The binder, an antibody Fv, covers a patch of a PadR family transcriptional regulator from Bacillota where helices and their connecting loop lie beside a set of strands. This surface mixes aromatic and aliphatic side chains with polar and acidic ones.

Target sequence: MQLSQFPQFEIIILHLLKQQDFSGEHIYQILNKHFQIIEGDILISLFFLQDTHLISSYSLENIVFYHIEDPGLVRYTTLKREYQNIHQSMEALFQNEKTKIQ

Starting design: VH: EVQLVESGGGLVQPGGSLRLSCAASGFTRPDKFGNWVRQAPGKGLEWVGQIIKRHSDITTHYAESVKGRFTISRDDSKNSLYLQMNSLKTEDTAVYYCARGLMKSGLMAYWGQGTTVTVSS VL: DIVMTQTPLSLSVTPGQPASISCKSSQSVEDEYGITYLNWVLQKPGQSPQRLIYEVSKRYSGVPDRFSGSGSGTDFTLKISRVEAEDVGVYYCMQSDDNPTFGQGTKLEIK

The predicted pose of the binder on its target:
């Protein structure tokens, strides 16, 4: 099983494509709004998702668009659950850190 | 090339029903957005409703003026959209256009020639 | 419903001169991802509507670059840098952030 070089982008890209098909430029602009990113990192992530058959691409008006496939929907659901579990666990640990220990 | 052809228009009395069809050809991927837009004589464009297909989900939305009377459906095996119009009123008299697209940014990228519906006694 | 208001409703232009059409929405037509769903559609005399511009400023394939869209928030503009005879018709702005709605249309004529 191959691992993504940018696992943080995997869940976000799949989330976006679950909503609708986007171009690479759309995905870059959306992510760059929230993160300081290099366009090459997005392309690496998109290549990984295509190579693992989670998404597909097609050309429209000479622009490449991406589409989430059924394996990608399954992967997204798994990643979202894992993220939510990690988030809840970290919140619990951070609350315990607020207790003073001598 | 993408081509849309509407059919099923005609003359109908108030309170009657009519079913419009929109057959598509030339899409290289299944279109996800189907819209009906009408234009009353001498008037502007008015959106009537839409049908949106996402993977396993199909949703429909309607203009308030037709809600409860009009129903949009699709048949993917025929690449066709339908508009079932019930309880027709004289103000429904218009040319009805089919407008379809692959994605939200281009949800009305392709238009048909229109079919005329006349509701008159 | 989001109300789209166009001005002017009619425009008469000498060939080769610029034209400008304003479109104002009653609320933002930008989604949670920052994409603004403002479209322009042209209906030439005796024809069905045809696509011009999506996402405020992006031209569809085959649309001449004398057509340009701009705007943000609730205020949008379509400009034609040099009007040609083939540009006559009715121009509609349309938002598709929510249930689609059209402006009233702007009829462009040649003097």
């Amino acid at each position: 099983m191959q691992l993504s070089q940018f696992p943080q982008f995997e869940i976000i890209i799949l989330h976006l494509l679950k909503q609708q098909d986007f171009s690479g430029e759309h995905i870059y602009q959306i992510l760059n709004k929230h993160f300081q990113i290099i366009e090459g990192d997005i392309l690496i992530s998109l290549f990984f998702l295509q190579d693992t058959h989670l998404i597909s691409s097609y050309s429209l008006e000479n622009i490449v668009f991406y589409h989430i496939e059924d394996p990608g929907l399954v992967r997204y659901t798994t990643l979202k659950r894992e993220y939510q579990n990690i988030h809840q666990s970290m919140e619990a640990l951070f609350q315990n850190e607020k207790t003073k220990i001598q | 090339e993408v081509q849309l052809v509407e059919s099923g228009g005609g003359l109908v009395q108030p309170g009657g029903s009519l079913r419009l069809s929109c057959a598509a050809s030339g899409f290289t991927r299944p279109d996800k957005f189907g819209n009906w837009v009408r234009q009353a004589p001498g008037k502007g464009l008015e959106w009537v409703g839409q049908i949106i297909k996402r993977h396993s989900d199909i949703t429909t939305h309607y203009a308030e003026s037709v809600k409860g009377r009009f129903t949009i459906s699709r048949d993917d095996s025929k690449n066709s959209l339908y508009l079932q119009m019930n309880s027709l009123k004289t103000e429904d008299t218009a040319v009805y256009y089919c407008a379809r697209g692959l994605m939200k940014s281009g949800l009305m990228a392709y238009w048909g020639q229109g079919t005329t519906v006349t509701v008159s006694s | 419903d989001i109300v789209m208001t166009q001005t002017p409703l009619s425009l008469s232009v000498t060939p080769g001169q610029p034209a400008s059409i304003s479109c104002k929405s009653s609320q933002s037509v930008e989604d949670e991802y920052g994409i603004t769903y403002l479209n322009w559609v042209l209906q030439k005399p005796g024809q069905s509507p045809q696509r011009l511009i999506y996402e405020v400023s992006k031209r569809y394939s085959g649309v001449p670059d004398r057509f340009s869209g701009s705007g943000s928030g609730t205020d949008f503009t379509l400009k034609i840098s040099r009007v040609e005879a083939e540009d006559v018709g009715v121009y509609y702005c349309m938002q598709s952030d929510d249930n689609p709605t059209f402006g009233q249309g702007t009829k462009l004529e040649i003097k």

HC and LC mark the binder's heavy and light chains, each numbered sequentially. At the start, the LC loops cover target Leu16, Phe22, His26 and Ile30, while the HC loops reach target Asp21 and the strand residues Tyr58, Leu60, Phe65 and His67. All structures and binding changes here are computed, not measured.

## Variant 1: LC Y37F

With LC Y37F, the binder's predicted hold on the target is looser. LC Tyr37, in CDR-L1, hydrogen-bonds to target Gln20, and phenylalanine lacks the hydroxyl to do so. That loss is the likely cause, though the variant cannot be placed reliably on the target. The start remains the working design.

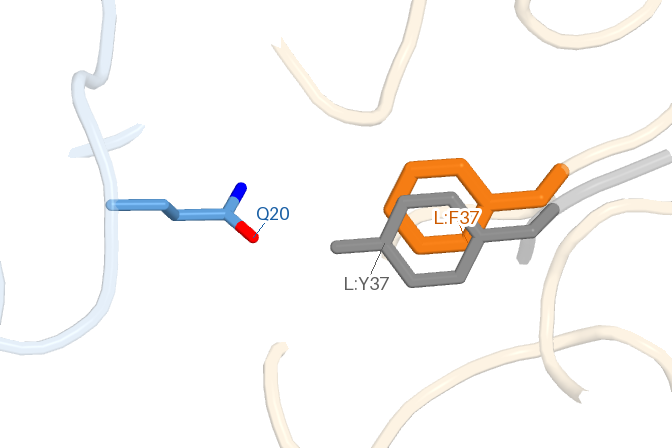
LC Y37F beside target Gln20, with the old side chain in gray, the new in orange and target residues in blue. In every panel, a dashed line is a polar contact in that particular model; the text counts only contacts that most of the models share.

## Variant 2: HC H55E, LC Y33F

Once HC H55E and LC Y33F are in the sequence, affinity is expected to be lower. HC His55, in CDR-H2, rests on target Ile68 and Leu73, and LC Tyr33, in CDR-L1, on target Leu16, Phe22 and Ile30. A carboxylate may suit nonpolar neighbors poorly, but no dependable structure shows which mutation is responsible. Neither is kept.

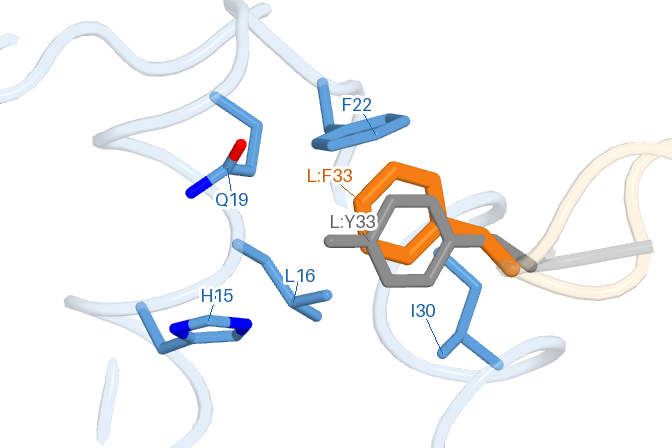
LC Y33F among target Leu16, Gln19, Phe22 and Ile30.

## Variant 3: LC D31L, LC E55H

Compared with the working design, the binder carrying LC D31L and LC E55H shows a large loss of predicted affinity. LC Asp31 only grazes target Gln20, whereas LC Glu55, in CDR-L2, lies against target His26 and hydrogen-bonds to it. Losing that carboxylate is a plausible cause, although the new binding geometry is uncertain. Both mutations are dropped.

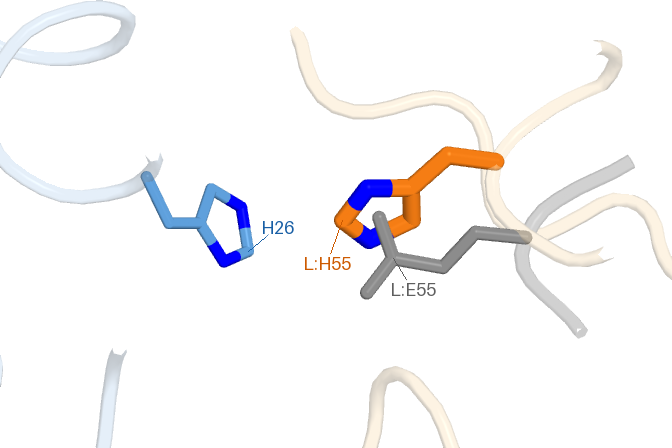
LC E55H opposite target His26.

## Variant 4: HC G106M

Incorporating HC G106M is predicted to boost affinity. The glycine in CDR-H3 makes no lasting contact, while methionine reaches target Phe65. Its flexible, nonpolar side chain probably helps by covering part of that ring. The mutation enters the working design.

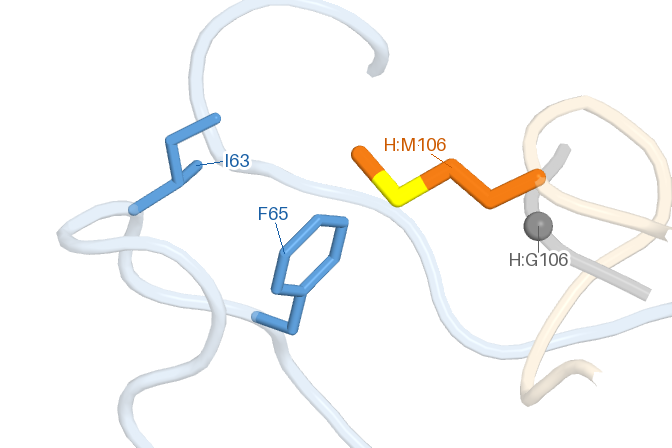
HC G106M near target Ile63 and Phe65.

## Variant 5: HC F33Y, HC R54Y

The mutations are HC F33Y and HC R54Y, and the modelled hold is tighter. In CDR-H2, HC Arg54 leans on target Gln19 alone. Tyrosine spreads across target Leu17 through Gln20 and His67, hydrogen-bonding to Asp21 and the Leu17 backbone. HC position 33 has no stable contact either way, so R54Y looks the likelier contributor, though it is not tested alone. Both carry forward.

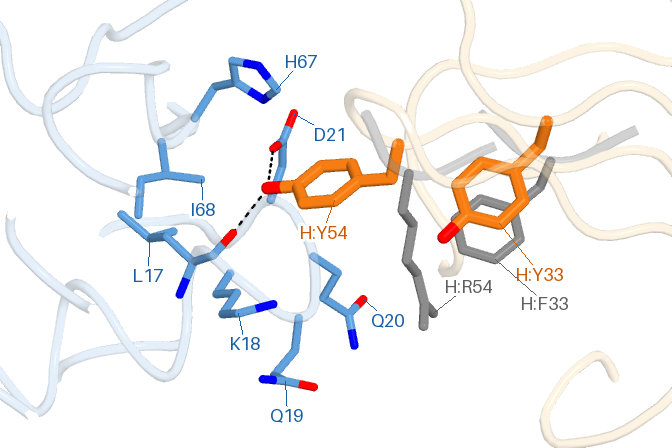
HC R54Y and HC F33Y with target Leu17 through Asp21 and His67.

## Variant 6: HC Y110V

With HC Y110V in place, predicted affinity is essentially unchanged. HC Tyr110, in CDR-H3, just brushes target Leu60. Valine loses that touch while HC Leu102 picks up contact with the same residue, suggesting that the ring contributes little. The working design keeps tyrosine.

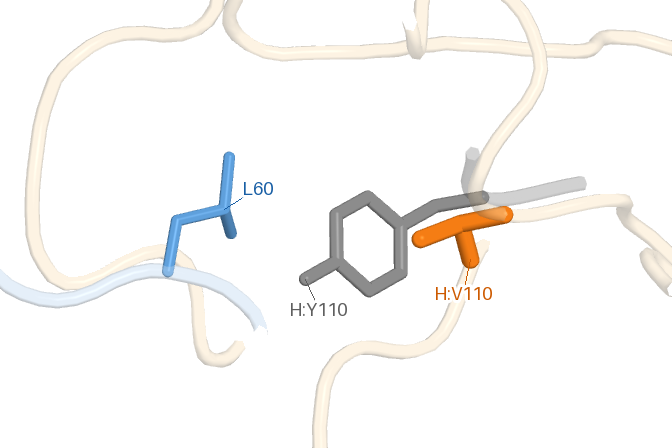
HC Y110V near target Leu60.

## Variant 7: HC Y110W, LC Y33R

Against the working design, the variant with HC Y110W and LC Y33R loses predicted affinity. The tryptophan settles onto target Leu60. LC Arg33 retains target Phe22 and Ile30 and hydrogen-bonds to Gln19, but gives up Leu16, and LC Ile35 loses target His26. A charged group may fit this nonpolar patch less well than a ring, though the tryptophan could share the blame. Neither is retained.

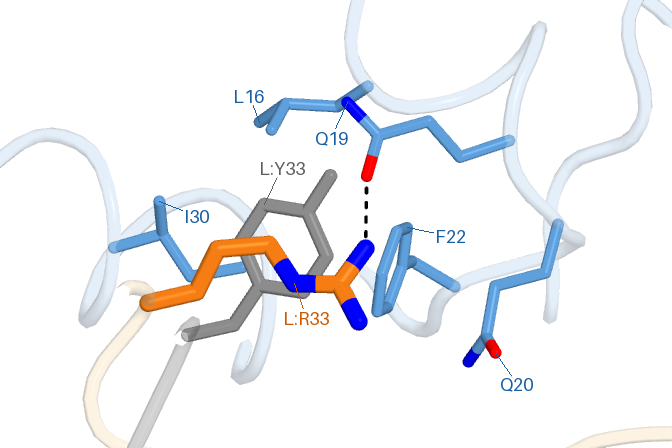
LC Y33R among target Leu16, Gln19, Phe22 and Ile30.

## Variant 8: HC R29Y, HC K32R

Adding HC R29Y and HC K32R, both in CDR-H1, is not expected to alter affinity appreciably. HC Tyr29 lies against target Tyr58 as the arginine does. HC Arg32 preserves the salt bridge to target Asp21 and adds hydrogen bonds to Tyr58 and His67, while HC Met106 loses target Glu61. The added bonds bring no evident net benefit, and the working design stands.

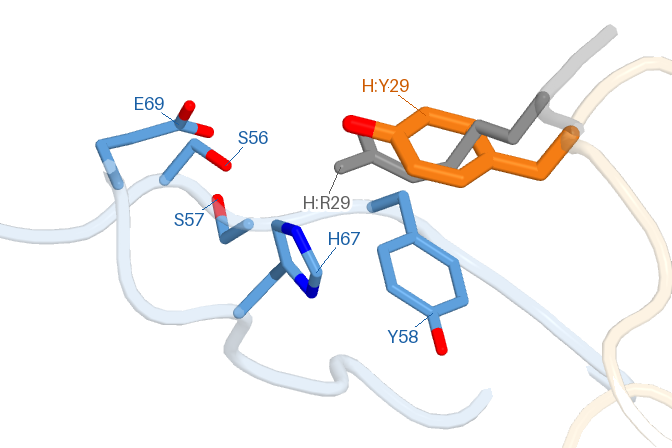
HC R29Y beside target Ser56, Tyr58 and His67.

## Variant 9: HC M106I, LC Y60R

After HC M106I and LC Y60R, the predicted hold is neither tighter nor looser. HC Met106 by now touches target Leu60, Glu61 and Phe65, whereas the shorter isoleucine reaches only Leu60. LC Arg60, in CDR-L2, keeps the tyrosine's contact with target Glu61 and adds a salt bridge. Loss and gain may cancel, and neither mutation is adopted.

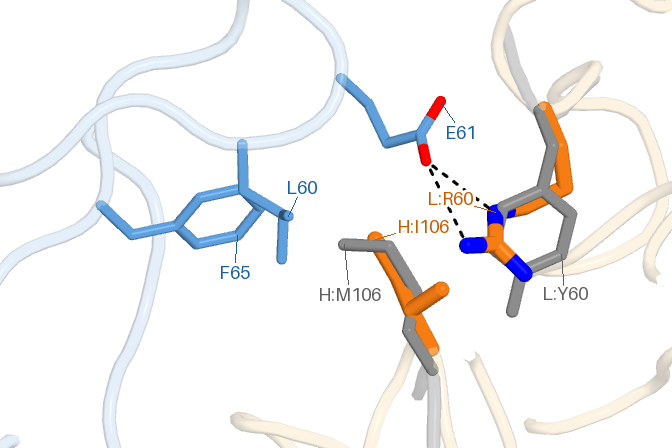
HC M106I and LC Y60R around target Leu60, Glu61 and Phe65.

## Variant 10: HC H55D, LC I35W

Once HC H55D and LC I35W are introduced, computed affinity is much lower. HC His55 contacts target His67, Ile68 and Leu73 and hydrogen-bonds to the Ile68 backbone. LC Ile35 sits against target Phe22 and His26. An acid at HC position 55 again accompanies a loss, but tryptophan could also crowd the LC site, and no trustworthy structure settles the matter. Both are discarded.

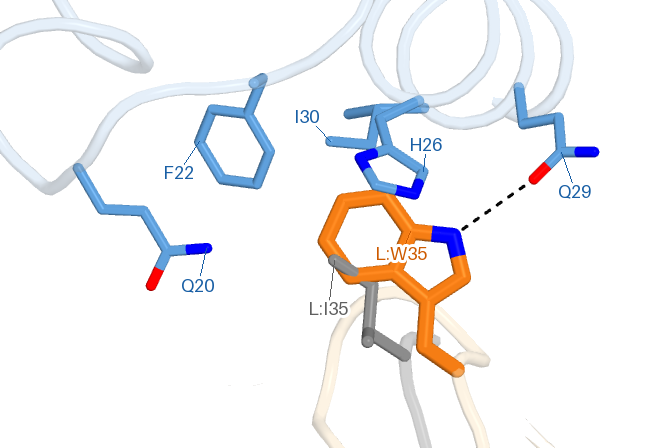
LC I35W near target Phe22, His26 and Ile30.

## Variant 11: HC Y54F, HC K104F

Relative to the working design, the binder with HC Y54F and HC K104F shows about the same predicted affinity. HC Phe54 stays on target Gln19, Gln20 and His67 without the tyrosine's hydrogen bonds. HC Phe104 meets target Gln20 more fully than lysine does, and LC Tyr37 bonds to it again. The hydroxyl may be dispensable, or these contacts may compensate. Neither mutation carries forward.

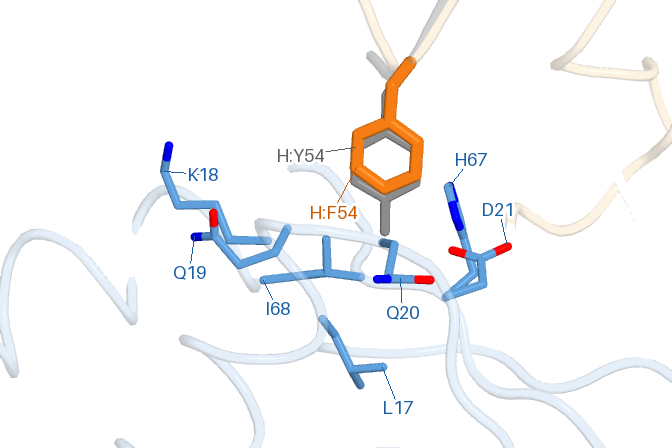
HC Y54F with target Leu17 through Asp21 and His67.

## Variant 12: HC Y54A, LC G34S

Incorporating HC Y54A and LC G34S is predicted to reduce affinity. Alanine makes none of the tyrosine's contacts, and HC His55 slips off target His67. LC Ser34 gains a hydrogen bond to target Lys33, which glycine hardly reaches. Given the phenylalanine result, the missing ring is the probable cause. The working design is unchanged.

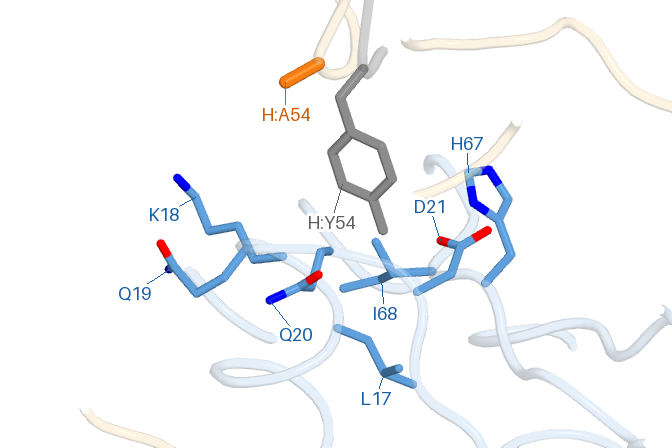
HC Y54A facing target Leu17 through Asp21 and His67.

## Variant 13: HC H55N, HC M103V

With HC H55N and HC M103V, the modelled hold is much tighter. HC Asn55 trades the histidine's broader contacts for a hydrogen bond to target His67, and HC Tyr54 gains bonds to the backbone of target Gln20 and Asp21. HC Val103, in CDR-H3, meets target Leu60 and Phe65 as methionine does, perhaps fitting better because it is compact and less flexible. This variant cannot separate the effects. Both mutations join the working design.

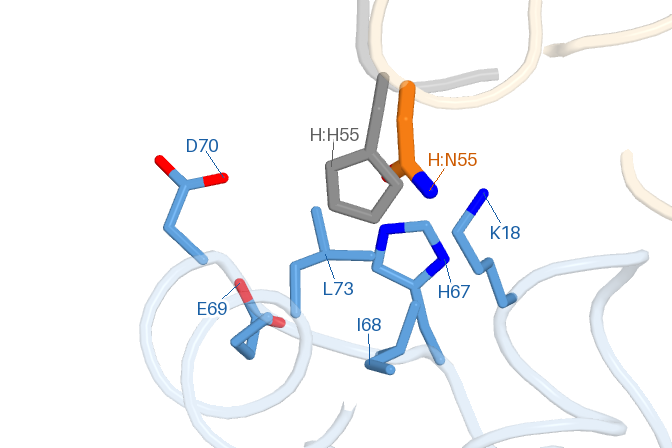
HC H55N near target His67, Ile68 and Leu73.

## Variant 14: HC V103L

Once HC V103L is in the sequence, affinity is expected to be far lower. Leucine keeps target Leu60 and Phe65 but also reaches Asp21, and LC Glu55 loses its close packing with target His26. The longer side chain may press against the carboxylate and shift the binder, though the contacts alone do not explain so large a loss. Valine stays.

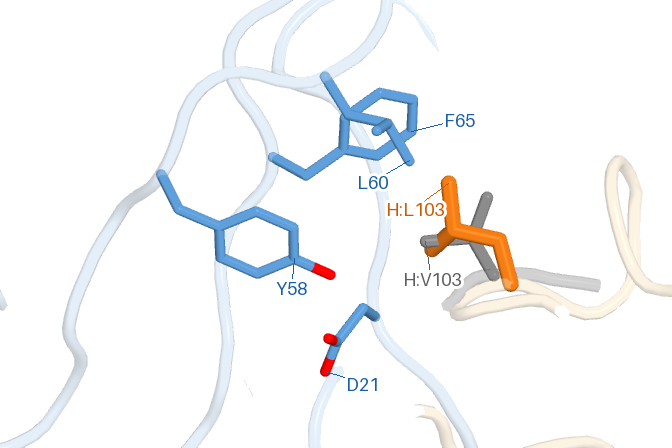
HC V103L among target Asp21, Tyr58, Leu60 and Phe65.

## Variant 15: HC R29F, LC Y33F

Beside the working design, the variant carrying HC R29F and LC Y33F shows no clear change in predicted affinity. HC Phe29 keeps target Tyr58 but lacks the arginine's hydrogen bond to Ser56. LC Phe33 holds target Leu16, Phe22 and Ile30 and adds Gln19. The ring seems sufficient there, which points toward HC H55E as the liability in variant 2. Neither mutation is taken up.

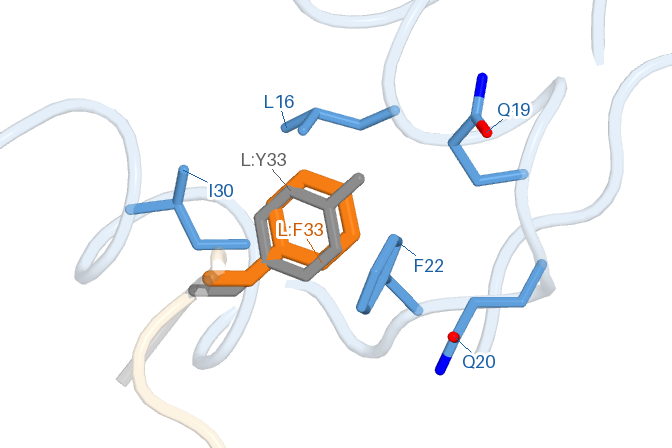
LC Y33F against target Leu16, Gln19, Phe22 and Ile30.

## Variant 16: HC N55H, LC S96G

Introducing HC N55H and LC S96G leaves computed affinity about level. Histidine again lies along target His67, Ile68 and Leu73, and touches Glu69, while HC Tyr54 loses its bonds to the target's Gln20 and Asp21 backbone. LC position 96, in CDR-L3, has no persistent contact either way. Unless the glycine masks an effect, HC M103V probably supplies most of the gain in variant 13. The working design stays as it is.

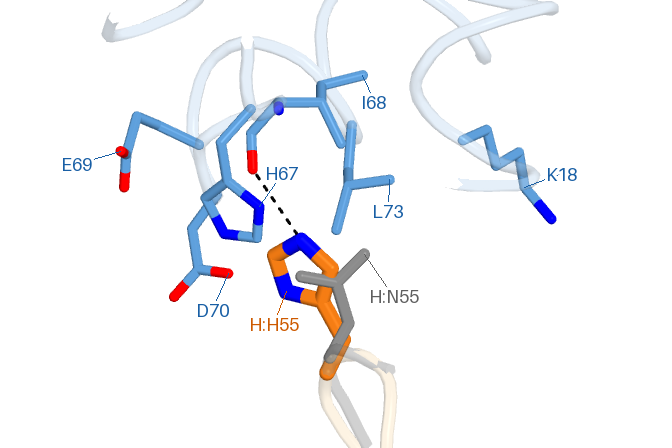
HC N55H beside target His67, Ile68, Glu69 and Leu73.

## Variant 17: HC M106G, LC D31Y

The mutations are HC M106G and LC D31Y, and the predicted hold is looser. Glycine gives up the methionine's contacts with target Leu60, Glu61 and Phe65, while LC Tyr31 only skims target Gln20 and Phe22. Removing the methionine is the likely cause, in agreement with variant 4. Both are set aside.

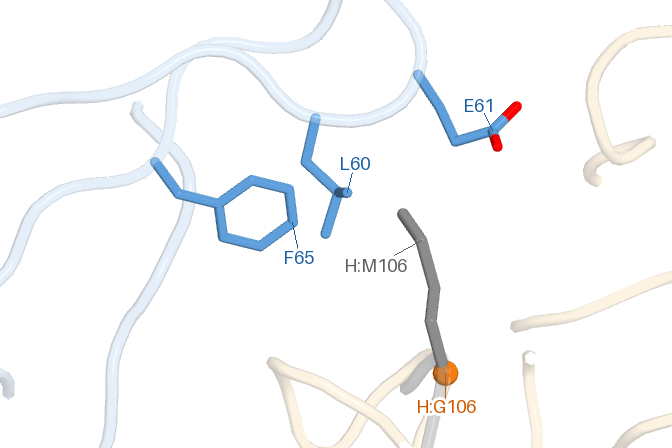
HC M106G near target Leu60, Glu61 and Phe65.

## Variant 18: HC Y33S, LC E55Y

With HC Y33S and LC E55Y in place, predicted affinity is much lower. LC Tyr55 still touches target His26 but lacks the glutamate's hydrogen bond, echoing the substitution in variant 3. HC Ser33 loses only a faint contact with target Gln20, although removing a ring could also unsettle the binder's loops. Neither is kept.

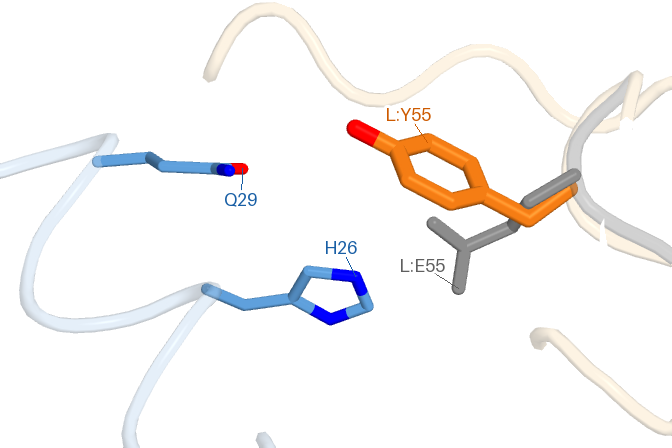
LC E55Y beside target His26 and Gln29.

## What the target favors

The best design is variant 13, which carries HC F33Y, R54Y, H55N, M103V and G106M and is predicted to bind far more tightly than the start.

Final design: VH: EVQLVESGGGLVQPGGSLRLSCAASGFTRPDKYGNWVRQAPGKGLEWVGQIIKYNSDITTHYAESVKGRFTISRDDSKNSLYLQMNSLKTEDTAVYYCARGLVKSMLMAYWGQGTTVTVSS VL: DIVMTQTPLSLSVTPGQPASISCKSSQSVEDEYGITYLNWVLQKPGQSPQRLIYEVSKRYSGVPDRFSGSGSGTDFTLKISRVEAEDVGVYYCMQSDDNPTFGQGTKLEIK

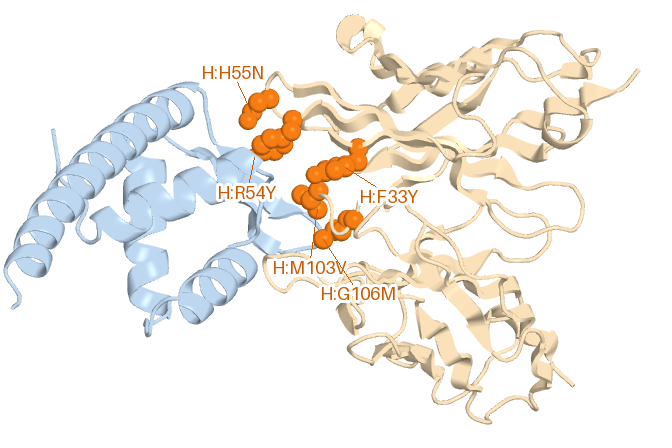
The final complex, with the target in pale blue, the binder in pale orange and side chains that differ from the start as orange spheres.

The predictions favor well-fitted nonpolar side chains over target Leu60 and Phe65: a compact valine at HC position 103 and a long methionine at HC position 106. Both preferences rest on single mutations, which argue against leucine at the first and glycine at the second. Another single mutation supports keeping the hydroxyl of LC Tyr37, although its bond to target Gln20 comes and goes.

Paired mutations, with less certainty, favor an aromatic ring at HC position 54 over target Leu17 through Asp21, another at LC position 33 against target Leu16, Phe22 and Ile30, and glutamate at LC position 55 to bond with target His26. The target's Asp21 and Glu61 pair with the positive charges of HC Lys32 and LC Arg51, though no variant removes either charge. HC position 55 appears to accept asparagine or histidine, and HC positions 29 and 110 show some latitude.

The predictions caution against acids at HC position 55, alanine at HC position 54, arginine at LC position 33, tryptophan at LC position 35 and rings in place of LC Glu55, although each is seen only alongside a second mutation. Additional contacts alone are a poor guide on this surface, where side-chain size and fit appear to matter more.